# Mutating a minibinder against a Clostridium phosphoesterase

Target, a Clostridium phosphoesterase: MLVGILSDTHRNKVNMDKAIEKIKKCDLVFHLGDNYEDIDYIKRIYKGKIIGVCGNCDTTKKLSKEAVYKLKGHTIFLTHGDCYRVKLNTFNLKYRAMEIGANIVLYGHSHMSFIEKDGDILFINPGSVGEPIDRNPSIAIMEINENNIECKIISI

Starting binder: MERIIRFIRRTLREEGYDFRVRIDREGRPEVFLFNKKGELVFFRLKPFDSFEEYKDYFLERLRRAQ

This is the structural model for those sequences.
């Protein structure tokens, strides 16, 4: 199963168009906030399933700031990450993931791409589509099945 | 398992990757590397009975990481 992961799109239509070209074949897309409304822009072209959470720049009260998804025998915790101070480290995020029983954590907010495993939990930050801190905007592509996980940060 | 871990580390070192290899609690090798474009990649290897099959599987996964 092919999963697209993007975050911090910040209404940047040019970079979102590049990201859409990379996710066209994904069976599922996660959008991790900033800004949740950018999902409507992405749906212009991408017709697959998109699941989103709100970030710190999103003001709507109607949408969740975090979600838990079970997929192919994995428990995936989705958050923008602002509530867990992810710009400092993943410590608070790890404790929340342990409470949930998640083995995969998808987060954003720092605008810095990251893949790391701490204990049995895989942490993935796709970086920022709209406002990268490093030189390249990025997304993550994950291939997942019952027994395996692959993930790659892709420059766009 | 020890034999495949040594092969993985030797291959990645000889090819000049910036990498880490760890083992999960089920004994599966997990590879973190920066590919030749500088992009971060993670993959976990499933076990094989044959060392040669395991080696070929790892090399294919490494090729796809580019």
């Amino acid at each position: 199963m092919l999963v697209g992961i993007l975050s911090d799109t910040h209404r940047n239509k040019v970079n979102m168009d590049k990201a859409i070209e990379k996710i066209k074949k994904c069976d599922l897309v996660f959008h991790l906030g900033d800004n949740y409304e950018d999902i409507d822009y992405i749906k212009r072209i991408y017709k697959g399933k998109i699941i989103g959470v709100c970030g710190n720049c999103d003001t709507t009260k109607k949408l969740s700031k975090e979600a838990v998804y079970k997929l192919k025998g994995h428990t995936i915790f989705l958050t923008h990450g602002d509530c867990y101070r992810v710009k400092l480290n993943t410590f608070n995020l790890k404790y929340r993931a342990m409470e949930i029983g998640a083995n995969i954590v998808l987060y954003g907010h720092s605008h810095m791409s990251f893949i790391e495993k701490d204990g049995d939990i895989l942490f993935i930050n796709p970086g920022s589509v709209g406002e990268p801190i490093d030189r390249n905007p990025s997304i993550a592509i994950m291939e997942i099945n019952e027994n395996n996980i692959e993930c790659k940060i892709i420059s766009i | 398992m020890e034999r495949i871990i040594r092969f993985i580390r030797r291959t990645l070192r000889e090819e000049g990757y910036d990498f880490r290899v760890r083992i999960d609690r089920e004994g599966r090798p997990e590879v973190f590397l920066f590919n030749k474009k500088g992009e971060l990649v993670f993959f976990r290897l499933k076990p094989f009975d044959s060392f040669e099959e395991y080696k070929d599987y790892f090399l294919e996964r490494l090729r796809r990481a580019q």

All structures and binding effects here are computed, and only experiments could confirm them.

## Round 1: E15Q and R44Q

Together, binder mutations E15Q and R44Q are expected to enhance affinity, and this design becomes the current lead. R44, on the binder's third strand, sits near the like-charged target K117. Q44 keeps the backbone pairing with target I149 and adds a side-chain hydrogen bond to that backbone, though a bond to target N148 disappears. Relieving repulsion may explain the gain, but position 15, in the first helix without steady target contact, changes too.

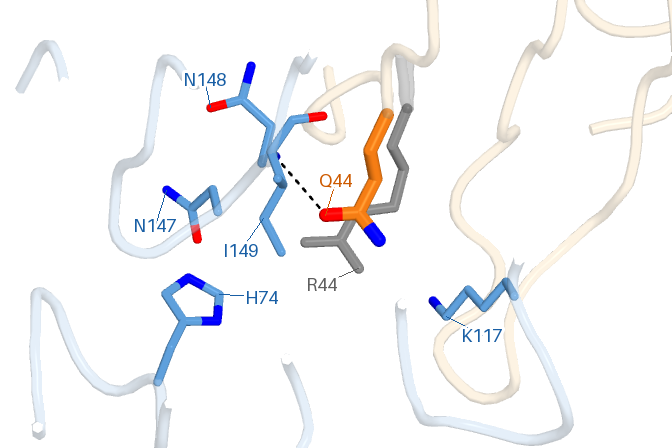
R44Q near target K117, N148 and I149, with the old side chain gray, the new one orange and target residues blue. Each close-up shows one of several predicted models, with close polar atoms joined by dashes; some don't hold up in repeat predictions, and the text doesn't count them.

## Round 2: F32L and Q66N

F32L with Q66N is predicted to be tolerated, without displacing the current lead. On the second strand, leucine still lies against target I115 but loses phenylalanine's contact with E116. At the C-terminus, N66 only grazes target K152, giving up a backbone hydrogen bond. Keeping a hydrophobic group against I115 may be sufficient.

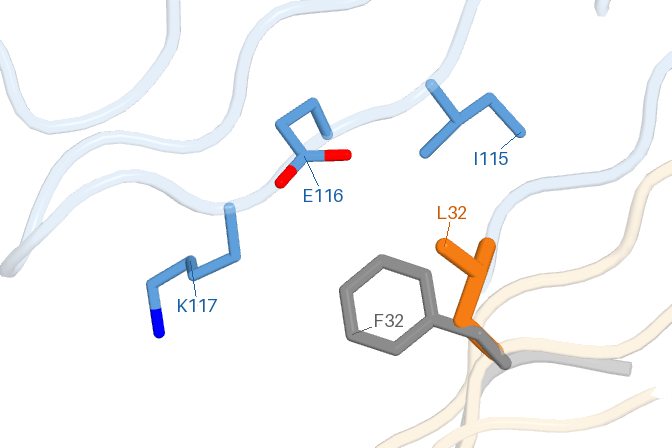
F32L beside target I115, E116 and K117.

## Round 3: E39S

The predicted effect of E39S is neutral, so E39 stays. This third-strand position trades a salt bridge with target K152 for a hydrogen bond to the target's I153 backbone. One polar interaction may compensate for the other.

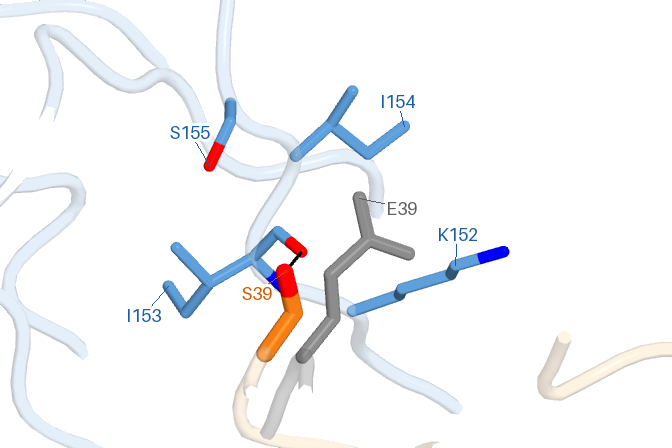
E39S with target K152, I153, I154 and S155.

## Round 4: R28L

R28L is expected to leave affinity about the same and is not kept. Leucine on the second strand cannot reproduce arginine's hydrogen bond to the backbone of target N147, and makes no lasting target contact. That bond appears dispensable.

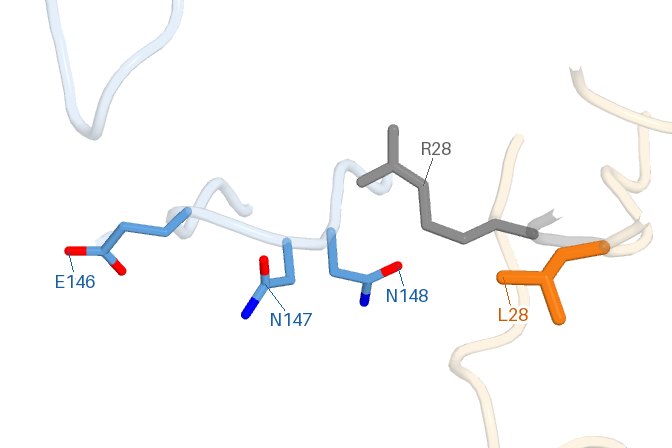
R28L near target E146, N147 and N148.

## Round 5: F34T

F34T is predicted to bind better and becomes the current lead. Neither residue at this second-strand position touches the target steadily. Elsewhere, binder E39 gains contact with target I153, and R64 forms a salt bridge with target E150 as R61 stops resting against it. Threonine suits β-strands and may help indirectly, though the contacts do not establish why.

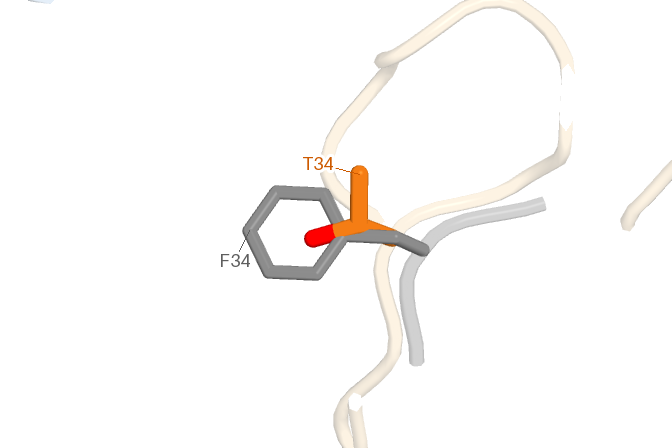
F34T, with no target residue close enough to draw.

## Round 6: I23V and P47L

I23V with P47L is predicted to make little difference, and neither is retained. Position 23 lies in the first strand and position 47 in a loop. Neither engages the target steadily before or after mutation, consistent with the flat result.

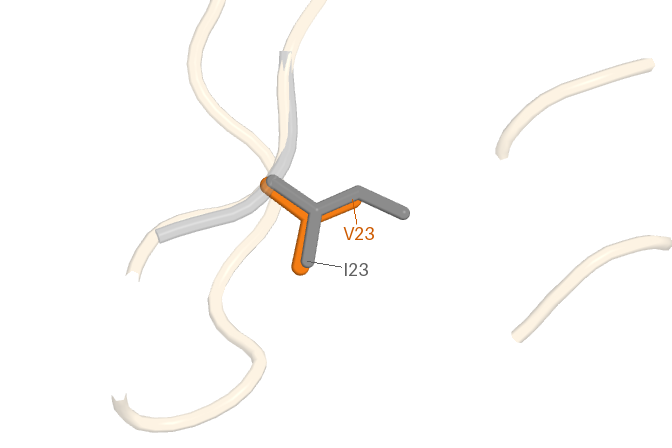
I23V, with no target residue near enough to show.

## Round 7: R22V and N35E

R22V with N35E is expected to reduce affinity sharply, so the current lead stands. First-strand R22 lies against target K117 and hydrogen-bonds to the backbone of K117 and G119; valine does neither. On the second strand, E35 turns a glancing contact with target K152 into a salt bridge. The design suffers despite that new pairing, and either mutation could be responsible.

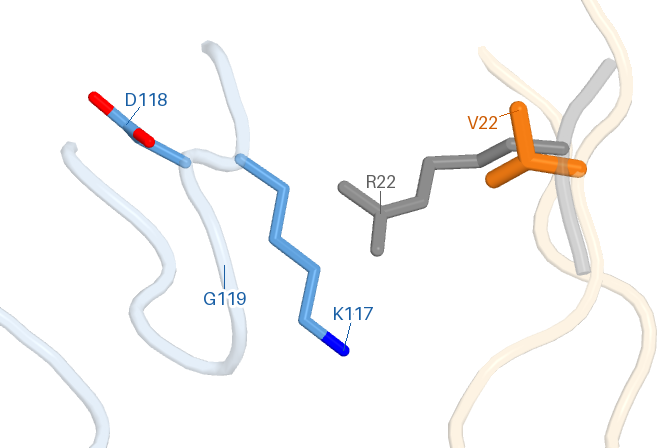
R22V beside target K117, D118 and G119.

## Round 8: E39R and L40A

The predicted effect of E39R plus L40A is neutral, and the pair is set aside. R39 leaves target I154 but reaches R135, despite their like charges, and hydrogen-bonds to N136 and S155. A40 keeps its backbone pairing with target I153 and its contact with I115, but loses leucine's packing on F114 and I153. Gains and losses along the third strand may cancel.

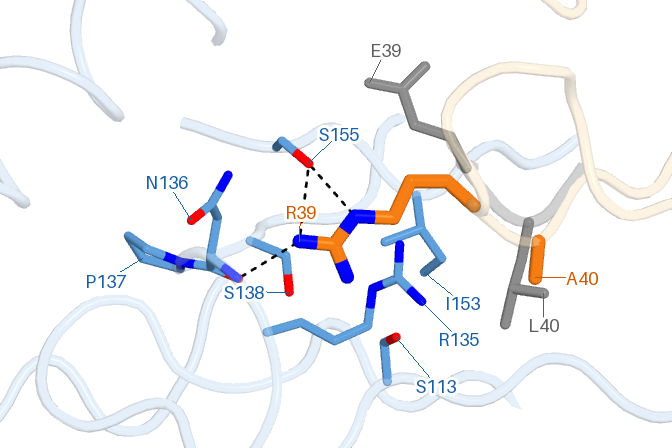
E39R and L40A with target R135, N136, I153 and S155.

## Round 9: D24Y

D24Y is predicted to be tolerated but brings no advantage, so D24 remains. The first-strand aspartate only brushes target K117, and tyrosine merely skims K117 and D120. The ring apparently finds little surface to bury.

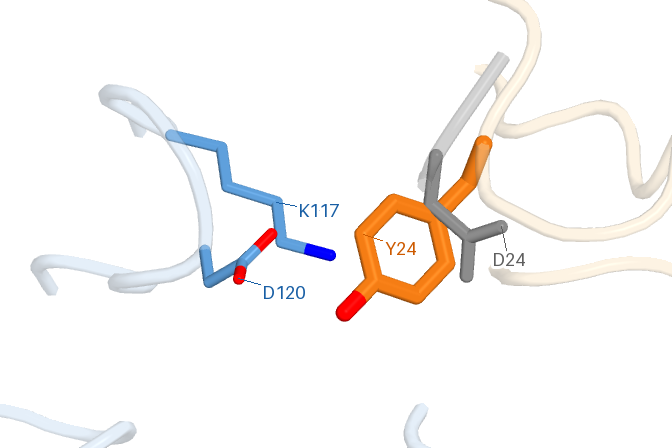
D24Y near target K117 and D120.

## Round 10: D24N and E30Q

D24N with E30Q is predicted to be severely damaging and is discarded. Second-strand Q30 still lies against target K117 but cannot form glutamate's salt bridge, while N24 loses its faint contact there. Binder R22 also loses contacts with target K117 and G119. Since D24Y is tolerated, E30Q is the likelier cause, although removing both negative charges near the lysine may matter.

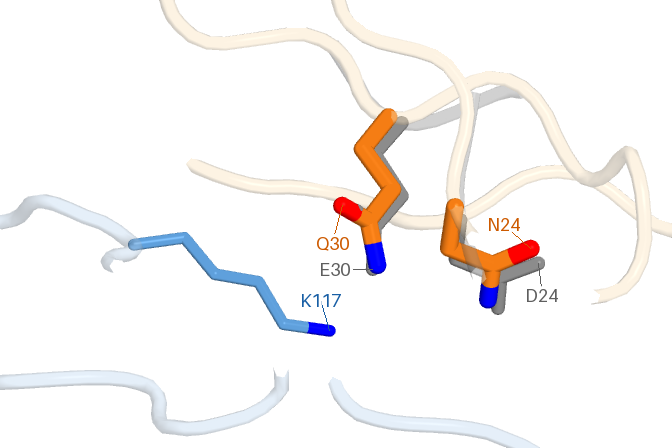
E30Q and D24N around target K117.

## Round 11: F42W

F42W is predicted to bind worse, so phenylalanine stays. Third-strand F42 rests on target I115, L122 and I149 and pairs with the C151 backbone. Tryptophan preserves all this and also touches E150, but binder F32 loses contact with I115 and R22's contacts rearrange. The double ring may crowd this hydrophobic patch.

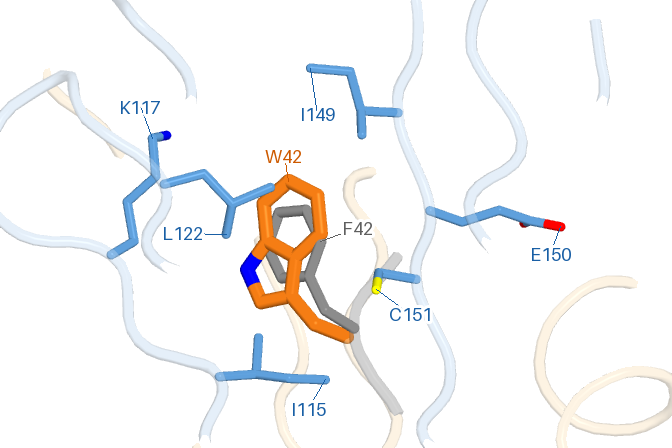
F42W against target I115, L122, I149 and E150.

## Round 12: F42H

F42H is expected to reduce affinity greatly and is dropped. Histidine retains contact with target I115 and L122 and the C151 pairing, but loses I149. Binder Q44 also loses its backbone pairing with I149. A smaller, more polar ring probably covers these hydrophobic side chains poorly.

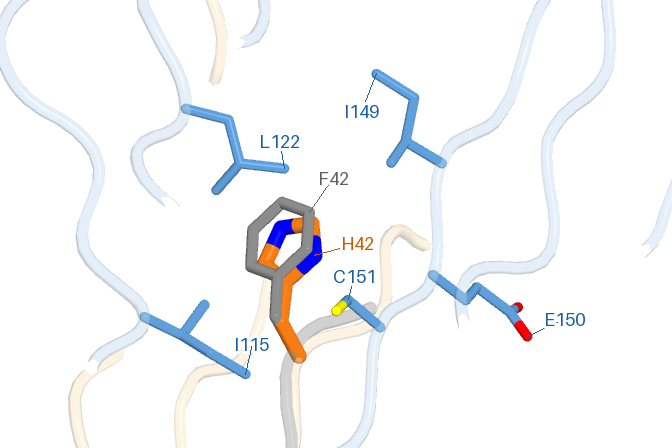
F42H among target I115, L122, I149 and C151.

## Round 13: R22Q

R22Q has a neutral predicted effect, leaving the current lead unchanged. Glutamine scarcely reaches target K117 and loses both of arginine's hydrogen bonds to the target backbone. Losing those contacts is therefore unlikely to explain round 7 alone; valine itself, N35E or their combination may be responsible.

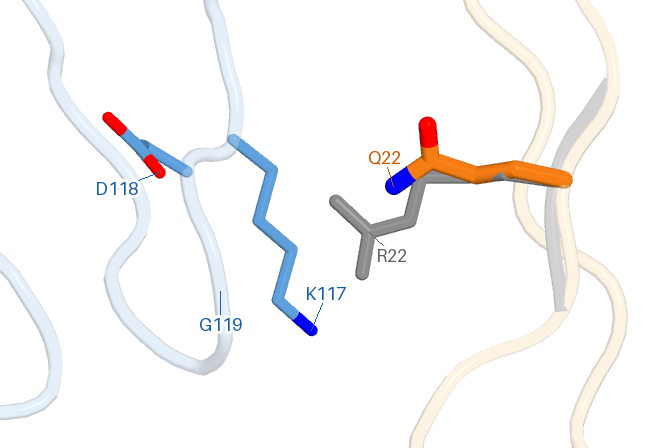
R22Q near target K117, D118 and G119.

## Round 14: F43L and K46P

F43L with K46P is predicted to be advantageous, giving a new current lead. Third-strand L43 rests on target E150 as phenylalanine does. In the following loop, P46 sits against target N148, whereas lysine only brushes N147. Binder Q44 and Y57 gain hydrogen bonds to N148, although the R64 salt bridge to target E150 and one R22 hydrogen bond disappear. Proline may steady the loop beside N148, but neither mutation is tested alone.

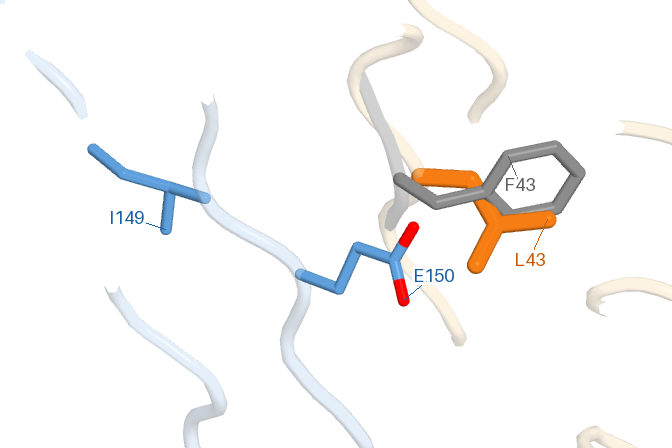
F43L beside target I149 and E150.

## Round 15: F42Y

F42Y is predicted to be tolerated, with no gain to carry forward. Tyrosine reproduces phenylalanine's contacts with target I115, L122 and I149 and the backbone pairing with C151. The shared six-membered ring appears to be what suits this patch.

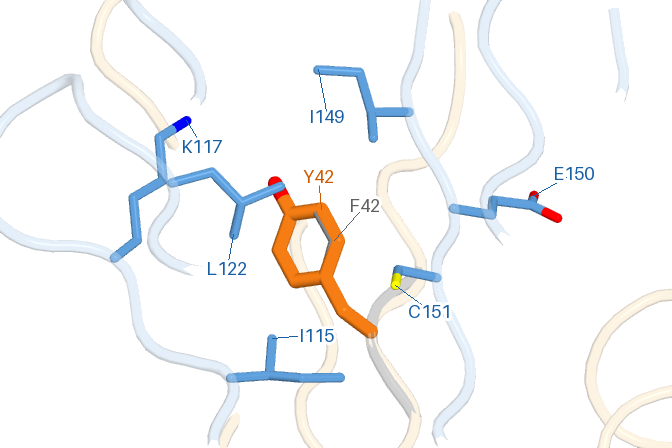
F42Y against target I115, L122, I149 and C151.

## Round 16: L43W and P46M

With L43W and P46M, the predicted effect is strongly negative, and the current lead is retained. W43 still touches target E150, and M46 still touches N148. Elsewhere, binder R25 loses packing on target D120, and R61 loses a salt bridge with target E143. Extra bulk or a looser loop could be responsible, but the local contacts do not explain so large a drop.

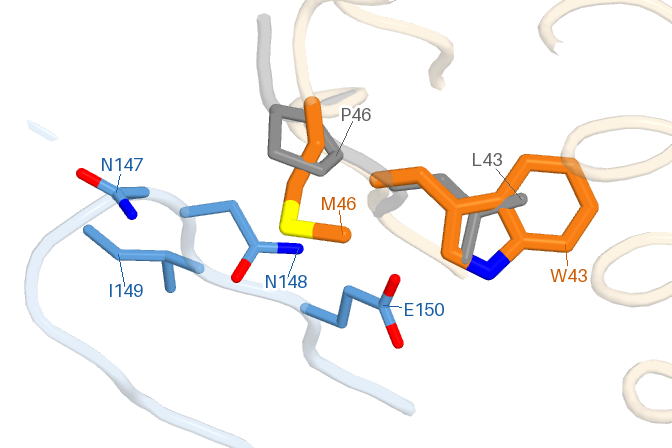
L43W and P46M with target N147, N148, I149 and E150.

## Round 17: F42D and Y57R

F42D with Y57R is predicted to bind far worse and is not kept. The variant cannot be placed reliably on the target, so its contacts are unknown. Aspartate puts a charge where F42 covers hydrophobic residues, while arginine replaces a second-helix tyrosine that hydrogen-bonds to target N148 and E150. The histidine result makes F42D a plausible cause, but Y57R may contribute.

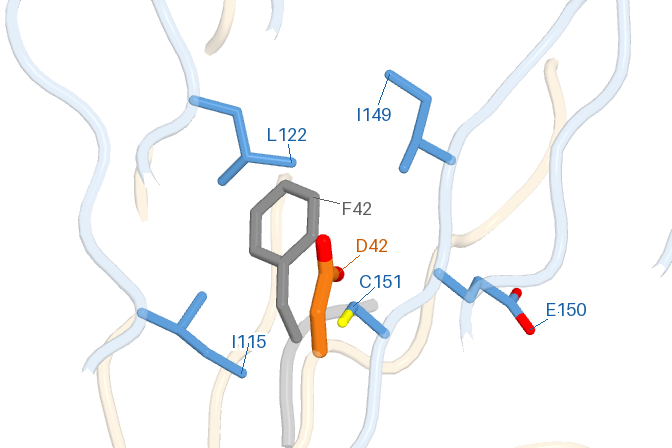
F42D, laid onto the earlier design's pose, with target I115, L122, I149 and C151.

## The final design

The best design comes from round 14 and carries E15Q, F34T, F43L, R44Q and K46P. It is predicted to bind far better than the start, with a confidently modelled interface.

Final binder: MERIIRFIRRTLREQGYDFRVRIDREGRPEVFLTNKKGELVFLQLPPFDSFEEYKDYFLERLRRAQ

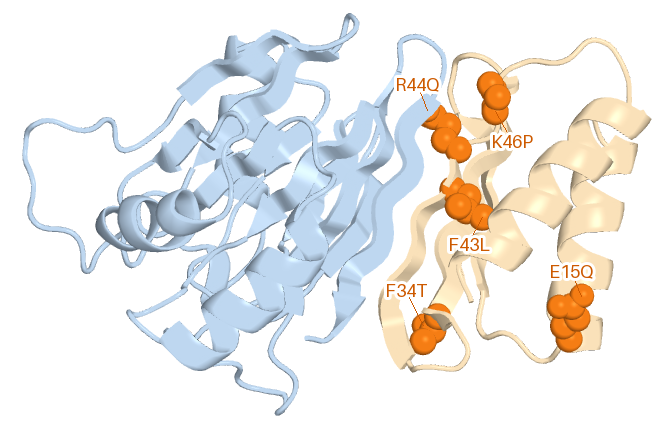
The final complex, with the target pale blue, the binder pale orange and side chains that differ from the start as orange spheres.

## What this target wants

The predictions favor a binder strand that extends the target's sheet, with binder positions 40, 42 and 44 pairing with target I153, C151 and I149. Position 42 is best served by phenylalanine or tyrosine over target I115, L122 and I149. Hydrophobic residues at binder 32 and 40 also cover I115, and smaller ones are tolerated in the combinations tried.

Near target K117, the predictions favor glutamate at binder 30 and neutral glutamine at 44. Leucine at 43 and proline at 46 are favored together beside target E150 and N148, with binder Y57 supplying hydrogen bonds. Threonine at 34 seems to help indirectly, while positions 22, 24, 28 and 39 each accept some substitution.

The computed results argue against tryptophan, histidine and probably aspartate at binder 42, and against removing both acids at 24 and 30. The combinations V22 with E35, and W43 with M46, are also best avoided.